Side-chain replacements in a minibinder for a Neolewinella DUF2147 protein

The target was a DUF2147 domain-containing protein from Neolewinella, with the sequence: MKRLFTLTLLLLPILAFGQWRSDISGSWTGLLLQNEGGFAEQFELYMNLEQIGLSVKGTAYVRLGELQAEMKVSGFQTPDGSWRISELEILRNNKAGLTVAWCLKEYDLRADYRDGELVLTGPWWGNSEYGPCVPGSITLRKRIKVASLFRGENPVDVEPHG

The starting design was a 72-residue minibinder: QRKFPKNGMTEEEYEKEFKKERKAHKKEMEPLEKELKELEKKHKKGEASEEEVEKVKQKIKEAWQRNPSMQI

The predicted pose of the binder on its target:
């Protein structure tokens, strides 16, 4: 009983550390989905995040072919454990010759483990300078940093930078 | 409101319809953006009122709101 309790006590901090100390720092790859009525059903989404305590900062890259934008982001962890992340400004973009307006987005993302991978999922919404955008959802998986992601020489085809 | 591919519509047909939407939006926006730029220059010189500039800005905003699929 006491030795089993001692072993359980050692395991509890490890499990709590893993969940409580799940650091969202790093490179993230996935999809930005847009609900019906939007420009496209899905976009490639990449993020580079640095977490310091309950705060996070970094960059987000959204891409659909030649349509590309890099945004500066910052955010914080809310009391319920989710990450509220805001796109603050467009750092660079390519509208591919289209008459489009970029949305500055808000994300409300939850970090979970799925099949041994850390995943960020949740809704996004936002506005362009002209009004509300068609909202949607985000799914990102944390990727292992690899040099092969820089092949192709296209900034959007490689790992996003902060 | 733009719709994703419907029953019986190929991906190619969908892209053609979407291209028409983009072209129509561009055709609507180009003269409004030119007018705004000219009014803003005049306003800076004291030759146009702030109300005139805001009226064109409102027309532009309304045009974008009619085409929400062009916001990405």
């Amino acid at each position: 009983m006491k030795r089993l309790f001692t072993l359980t006590l050692l395991l509890l901090p490890i499990l709590a550390f893993g969940q409580w100390r799940s650091d969202i720092s790093g490179s993230w790859t996935g999809l930005l989905l847009q609900n019906e009525g939007g420009f496209a059903e899905q976009f490639e989404l990449y993020m580079n995040l640095e977490q310091i305590g309950l705060s996070v900062k970094g960059t987000a890259y959204v891409r659909l072919g030649e349509l590309q934008a890099e945004m500066k982001v910052s955010g914080f962890q809310t009391p319920d454990g989710s990450w509220r992340i805001s796109e603050l400004e467009i750092l660079r973009n390519n509208k591919a010759g289209l008459t489009v307006a970029w949305c500055l987005k808000e994300y409300d993302l939850r970090a979970d483990y799925r099949d041994g991978e850390l995943v960020l999922t949740g809704p996004w919404w936002g506005n362009s300078e002209y009004g509300p955008c068609v909202p949607g959802s985000i799914t990102l998986r944390k990727r292992i940093k690899v040099a092969s992601l820089f092949r192709g020489e296209n900034p959007v085809d490689v790992e996003p930078h902060g | 409101q733009r719709k994703f591919p419907k029953n019986g519509m190929t991906e190619e047909e969908y892209e053609k319809e979407f291209k028409k939407e983009r072209k129509a939006h561009k055709k609507e926006m180009e003269p409004l953006e030119k007018e705004l730029k000219e009014l803003e220059k005049k306003h800076k010189k004291g030759e146009a009122s702030e109300e005139e500039v805001e009226k064109v800005k409102q027309k532009i905003k309304e045009a974008w709101q009619r085409n929400p699929s062009m916001q990405i």

All structures and changes in binding described here were predicted by computation, and none was measured.

The first variant carried R2N in the binder's N-terminal loop, where the arginine only grazed target F39 and A40. Predicted affinity fell, and the starting design remained the working design. The asparagine retained only a marginal contact with A40, while binder M70 came to rest against target F39. Reduced reach or loss of the positive charge may have mattered, but such faint contacts explained little.

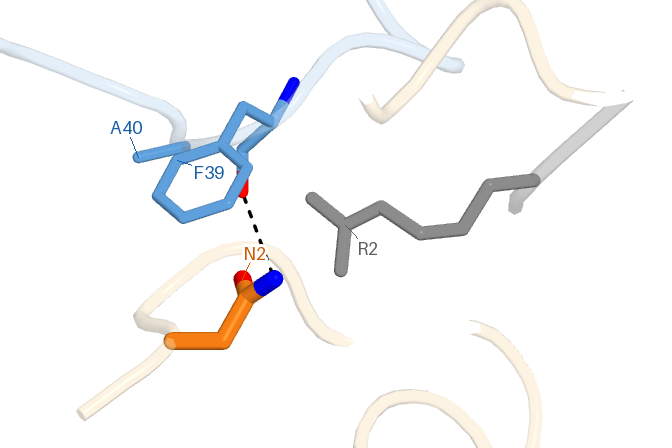
R2N near target F39 and A40, with the old binder laid onto the new pose, the old side chain in gray, the new one in orange and target residues in blue. Here and below, any dashes link polar atoms that lie close in one sampled model; only those that persist from model to model count as bonds in the text.

R22Y replaced an arginine in the binder's first helix that lay against target L98. This variant was predicted to bind more tightly and became the working design. The tyrosine packed against both L98 and T99 and formed a hydrogen bond to the T99 backbone, as did nearby binder H25. A rigid ring with a polar tip probably suited this target loop, which offers nonpolar surface beside exposed backbone.

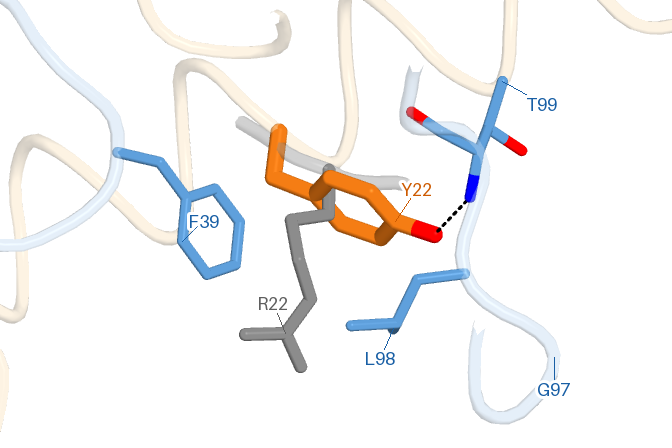
R22Y with target F39, G97, L98 and T99.

I72T altered the binder's C-terminal residue. The isoleucine sat among target F39, F43, L67, V100 and W102, and its backbone was hydrogen-bonded to that of target A101 and C103. Predicted affinity fell sharply, and the replacement was dropped. Threonine kept the backbone bonds and the aromatic neighbors but lost L67 and V100. The smaller, more polar side chain apparently left a hydrophobic pocket underfilled, a loss for which backbone pairing did not compensate.

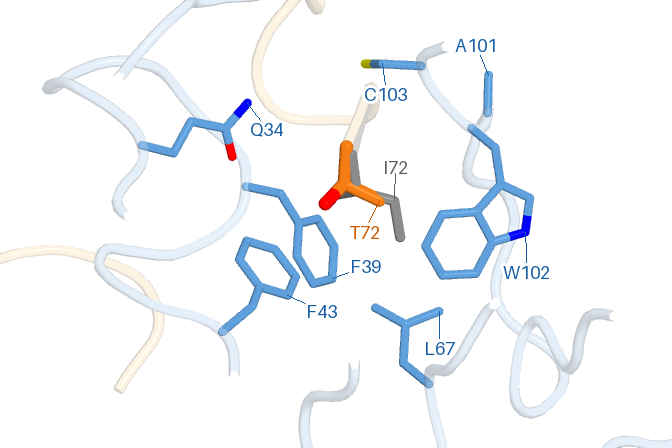
I72T with target residues including F39, F43, L67 and W102.

Next came Q71E, in the same C-terminal loop. The glutamine made hydrogen bonds to target S128 and the backbone of P132, and its own backbone bonded to target Q34. The variant was predicted to bind far more weakly and was not kept. The glutamate could not be placed with confidence. Because the two side chains are nearly identical in shape, the likely cause was a negative charge brought close to target backbone oxygens.

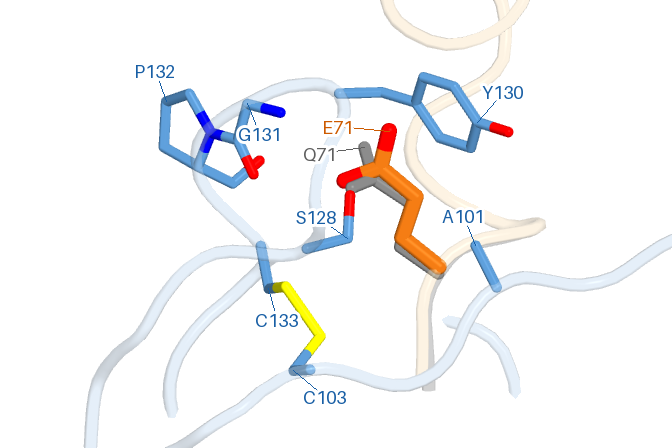
Q71E with target S128, Y130, G131, P132 and their neighbors.

K3R, F4N and K61P were introduced together. In the binder's N-terminal loop, K3 brushed target E41 and F4 lay across target Q34, N35, E36, A40 and E41; in the second helix, K61 rested on target Y130. The combination lowered predicted affinity and was discarded. R3 made only glancing contacts, and N4 bonded to the backbone of Q34 and N35 but packed only against E36 and E41. P61 still met Y130, and binder Q65 gained contacts with target G131 and P132. Loss of the phenyl ring or helix strain from proline could have been responsible, but the effects were not separable.

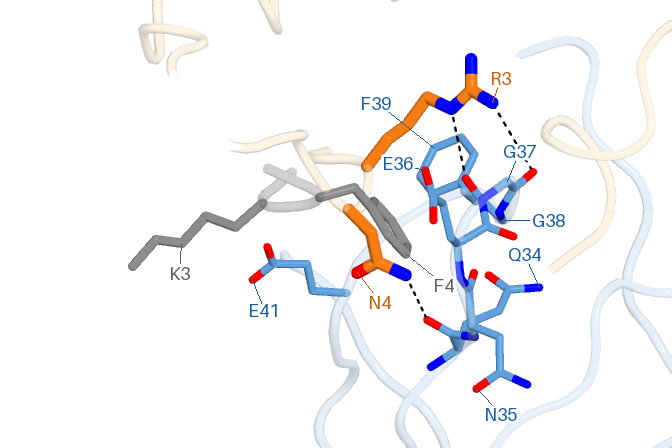
F4N and K3R beside the target loop, including Q34, N35, E36, F39 and E41.

I72Y put an aromatic residue in place of the isoleucine enclosed by target F39, F43, L67, V100 and W102. A large drop in predicted affinity followed, so isoleucine stayed. No reliable pose emerged for the tyrosine. Although lined with aromatic residues, the pocket probably lacked room for another ring and its hydroxyl.

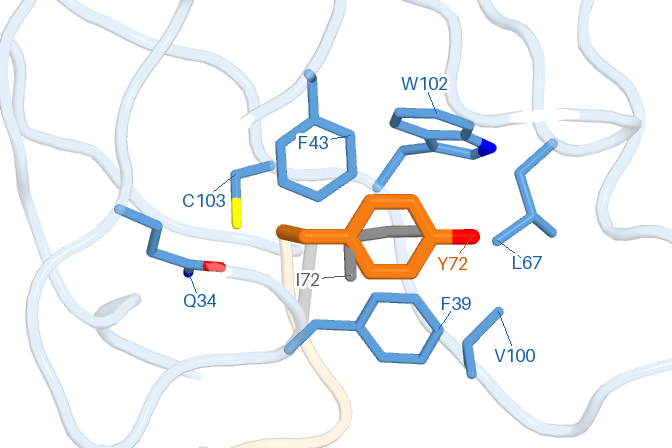
I72Y with target residues including F39, F43, L67, V100 and W102.

F4Y added a hydroxyl to the binder ring that covered target Q34, N35, E36, A40 and E41. This variant was predicted to bind more weakly and was set aside. The tyrosine lay against target E41 and Q42, away from the rest of the patch. The hydroxyl may not have fitted where the phenyl ring had been, which suggested that being aromatic was not sufficient here.

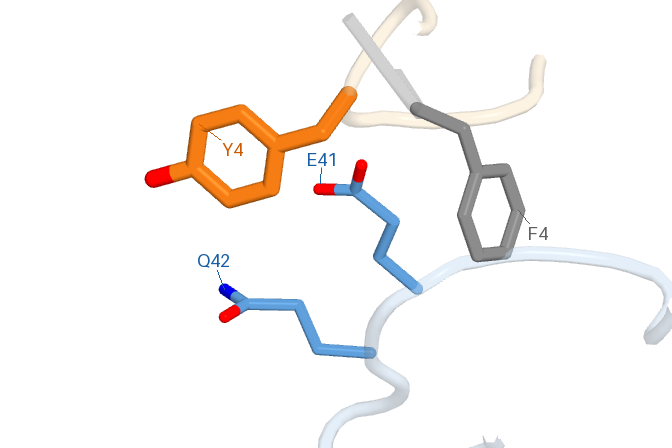
F4Y with target E41 and Q42, the old binder laid onto the new pose.

The next variant combined R2K, F4V and I72Y. In the working design, binder R2 now packed against target F39 and A40 and bonded to the backbone of G38 and F39, while F4 covered the adjoining loop and I72 filled the hydrophobic pocket. Predicted affinity fell steeply, and none of the replacements was retained. The positions of all three new residues were uncertain. I72Y had caused a large loss alone and could have accounted for this one, leaving the effects of the other two unknown.

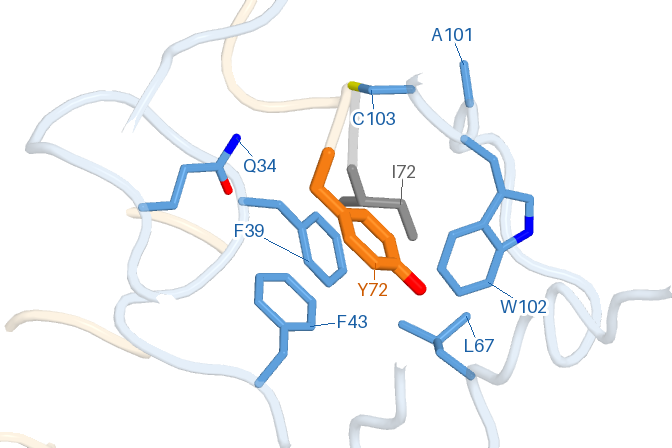
I72Y in the combined variant, with target residues including F39, F43, L67 and W102.

F4A, Y22F and I72V each trimmed a binder side chain, respectively the ring beside target N35 and E36, the tyrosine bonded to the target T99 backbone, and the isoleucine in the pocket. The variant was predicted to bind much more weakly, leaving the working design unchanged. None of the new residues had a dependable pose. Removing a ring, a hydroxyl and a methyl group plausibly weakened separate anchors at once, though no single replacement could be blamed.

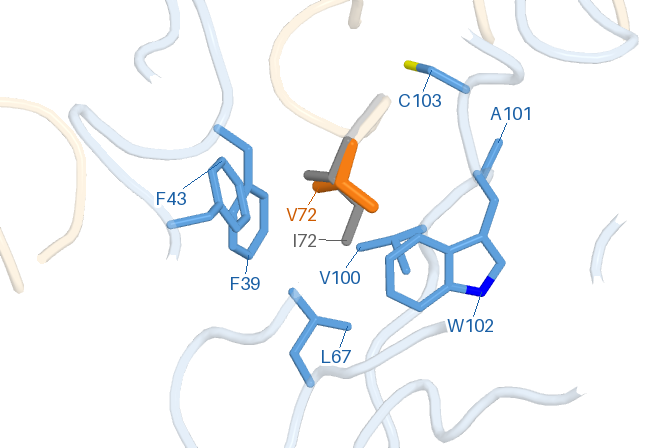
I72V with target F39, F43, L67, V100, W102 and their neighbors.

R2K was then tested alone, replacing the arginine that bonded to the backbone of target G38 and F39 and packed against F39 and A40. Predicted affinity declined, and arginine was kept. The lysine made no lasting contact with the target. Since it preserved the charge, this result and R2N together pointed to arginine's reach and flat, hydrogen-bonding guanidinium group as the useful features.

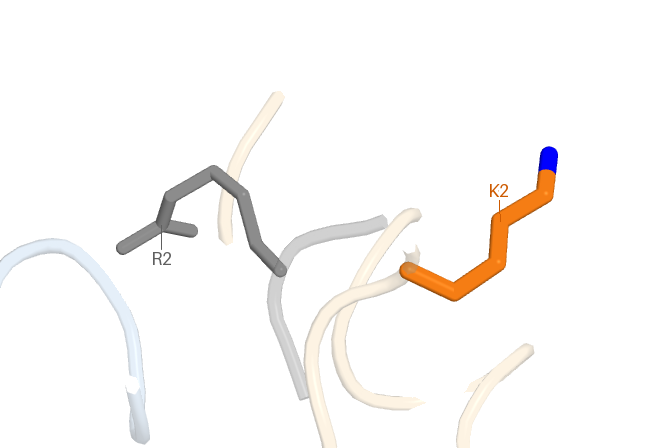
R2K with the old binder laid onto the new pose and no target residue close enough to be drawn.

Q65A shortened a glutamine in the binder's second helix that was hydrogen-bonded to the backbone of target Y130. Predicted affinity was essentially unchanged, and the replacement was not adopted. The alanine had no persistent target contact. The lost bond evidently contributed little, perhaps because water could satisfy the same groups.

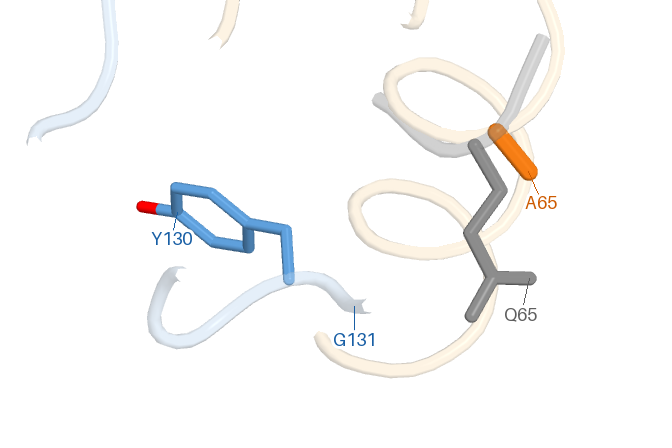
Q65A with target Y130 and G131.

S69E changed a serine in the binder's C-terminal loop that touched target G38 and paired backbone to backbone with F39. Weaker binding was predicted, so the serine remained. Glutamate preserved both contacts, but the bond from the binder Q71 backbone to target Q34 disappeared. The larger side chain may have shifted the loop, and its charge may have been unfavorable near target E36 and E41.

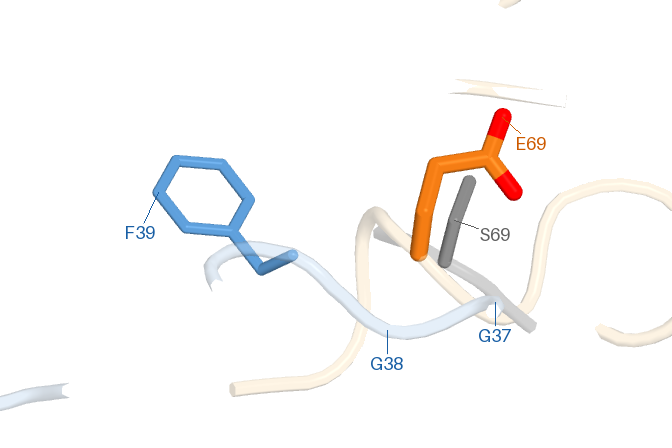
S69E with target G37, G38 and F39.

W64Y replaced the tryptophan in the second helix that packed against target T99, V100, A101 and Y130. Predicted affinity rose substantially, and this variant became the working design. The tyrosine gave up T99 but kept the other neighbors and added a hydrogen bond to the V100 backbone; binder Q65 lost its bond to target Y130. As at binder position 22, the gain probably came from a ring that packed against the target while presenting a hydroxyl to its backbone.

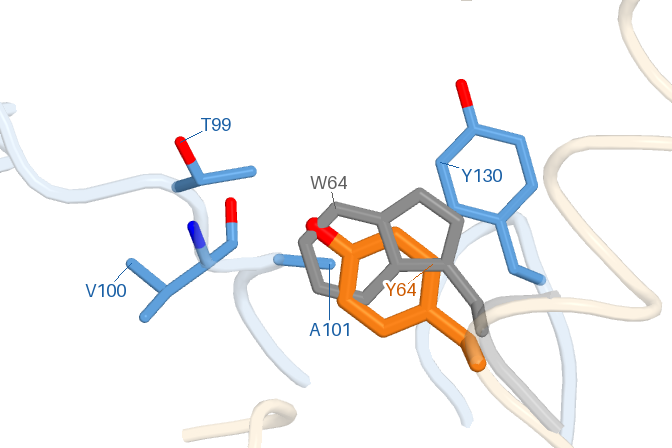
W64Y with target T99, V100, A101 and Y130.

K6W, K26E and Q71R were made together. Binder K6, in the N-terminal loop, formed a salt bridge with target E36; K26, in the first helix, skimmed target T99; and Q71 bonded to target Q34, S128 and P132. The variant was predicted to bind far more weakly and was discarded. W6 packed against N35, E36 and E41 without the salt bridge, and E26 remained peripheral. R71 lay along S128, Y130 and G131, still bonded to P132 but no longer to Q34 or S128. Binder S69 also lost its pairing with target F39, and I72 its contact with target F43. The missing salt bridge and a disturbed C-terminal loop were both plausible causes.

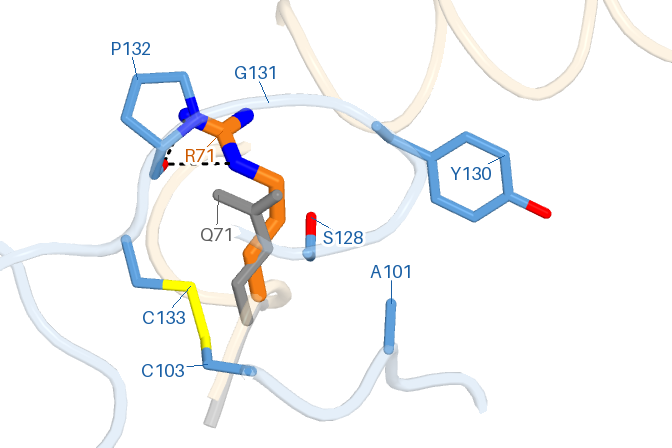
Q71R with target S128, Y130, G131, P132 and their neighbors.

P31V replaced a proline in the first helix that had no regular contact with the target. Predicted affinity stayed about level, and the working design was retained. Valine was likewise out of contact, which probably explained the indifference. Elsewhere, binder S69 switched its backbone partner from target F39 to G37, and binder Q71 touched target C133, with no evident net effect.

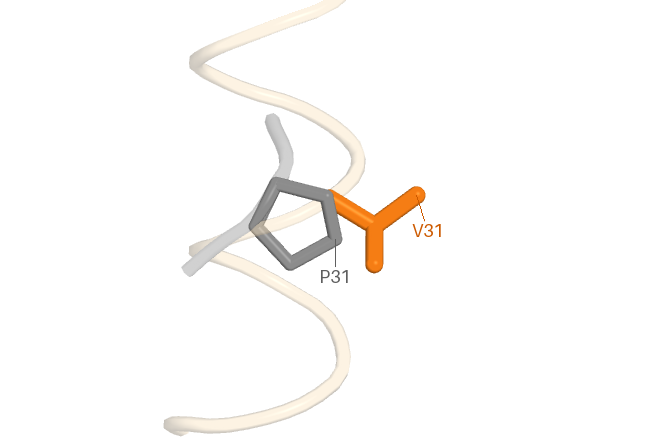
P31V, with no target residue near enough to be drawn.

I72Q placed an amide where the binder's isoleucine met target F39, F43, L67, V100 and W102. Predicted affinity dropped markedly, and the variant was not carried forward. The modelled position of the glutamine was unreliable. Burying a polar group among nonpolar side chains was probably costly, consistent with the threonine result.

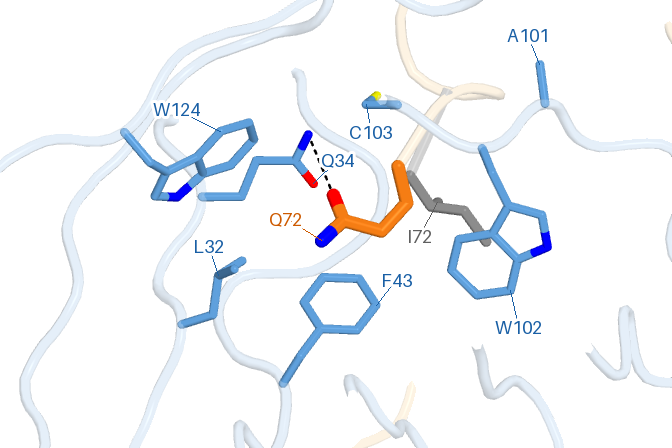
I72Q with target residues including L32, F43, W102 and W124.

Another variant combined Q1R, Y64D and I72V. Binder Q1 lay at the fringe of target A40 and Q42, Y64 packed against target V100, A101 and Y130 while bonding to the V100 backbone, and I72 occupied the pocket. Much weaker binding was predicted, and all three were dropped. None could be positioned confidently. Aspartate lacks the ring and reach of tyrosine, and valine may have underfilled the pocket, but neither was tested alone.

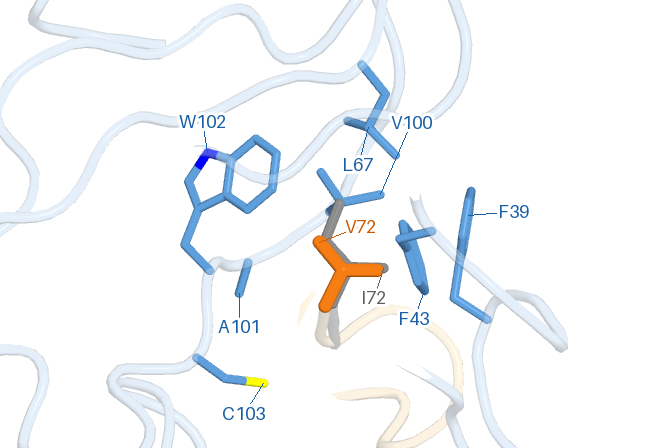
I72V in the variant with Q1R and Y64D, among target residues including F39, F43, L67 and W102.

E21K, K41A and Q71M were also tested as a set. Binder E21 and K41, both in the first helix, had no sustained target contact, whereas Q71 bonded to target S128 and P132 and, through its backbone, to Q34. Predicted affinity rose, and the variant became the working design. K21 and A41 remained out of contact. M71 kept the backbone bond to Q34 and packed against S128 and G131 without the side-chain hydrogen bonds, and binder Q65 regained its bond to target Y130. Methionine was the likeliest contributor, suggesting that uncharged packing suited this site, but indirect effects of the other replacements could not be excluded.

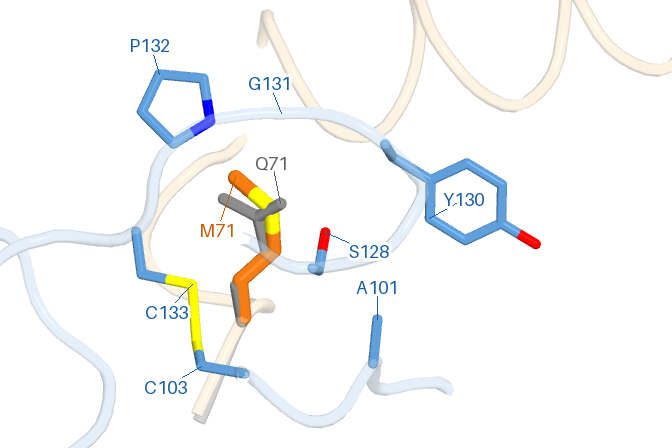
Q71M with target S128, Y130, G131, P132 and their neighbors.

This last variant was the best overall. It differed from the start by E21K, R22Y, K41A, W64Y and Q71M, had a confidently modelled interface, and was predicted to bind far more tightly than the starting design. Its sequence was: QRKFPKNGMTEEEYEKEFKKKYKAHKKEMEPLEKELKELEAKHKKGEASEEEVEKVKQKIKEAYQRNPSMMI

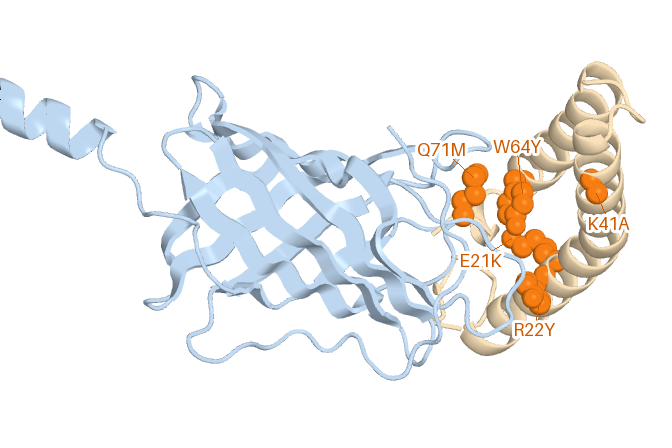
The final complex, with the target in pale blue, the binder in pale orange and side chains that differ from the start as orange spheres.

Overall, the predictions favored a binder that filled the pocket of target F39, F43, L67, V100 and W102 with isoleucine at position 72 while pairing its backbone with target A101 and C103. They favored tyrosine at binder positions 22 and 64, where rings packed along the target's L98 to A101 loop and hydroxyls could reach its backbone. At position 71, an uncharged side chain, glutamine or methionine, suited the surface around target S128. Near the binder's N-terminus, arginine at position 2 and phenylalanine at position 4 were preferred, and the final design kept the salt bridge from K6 to target E36. Binder F18, H25, M29, I60 and K61 supplied further packing, although their importance was not tested individually, and positions 31 and 65 tolerated the replacements tried.

The predictions disfavored polar or bulky residues at binder position 72, glutamate at 69 or 71, tyrosine at 4, and lysine or asparagine at 2. Valine at 72, arginine at 71 and aspartate at 64 were suspect as well, though each appeared only alongside other replacements.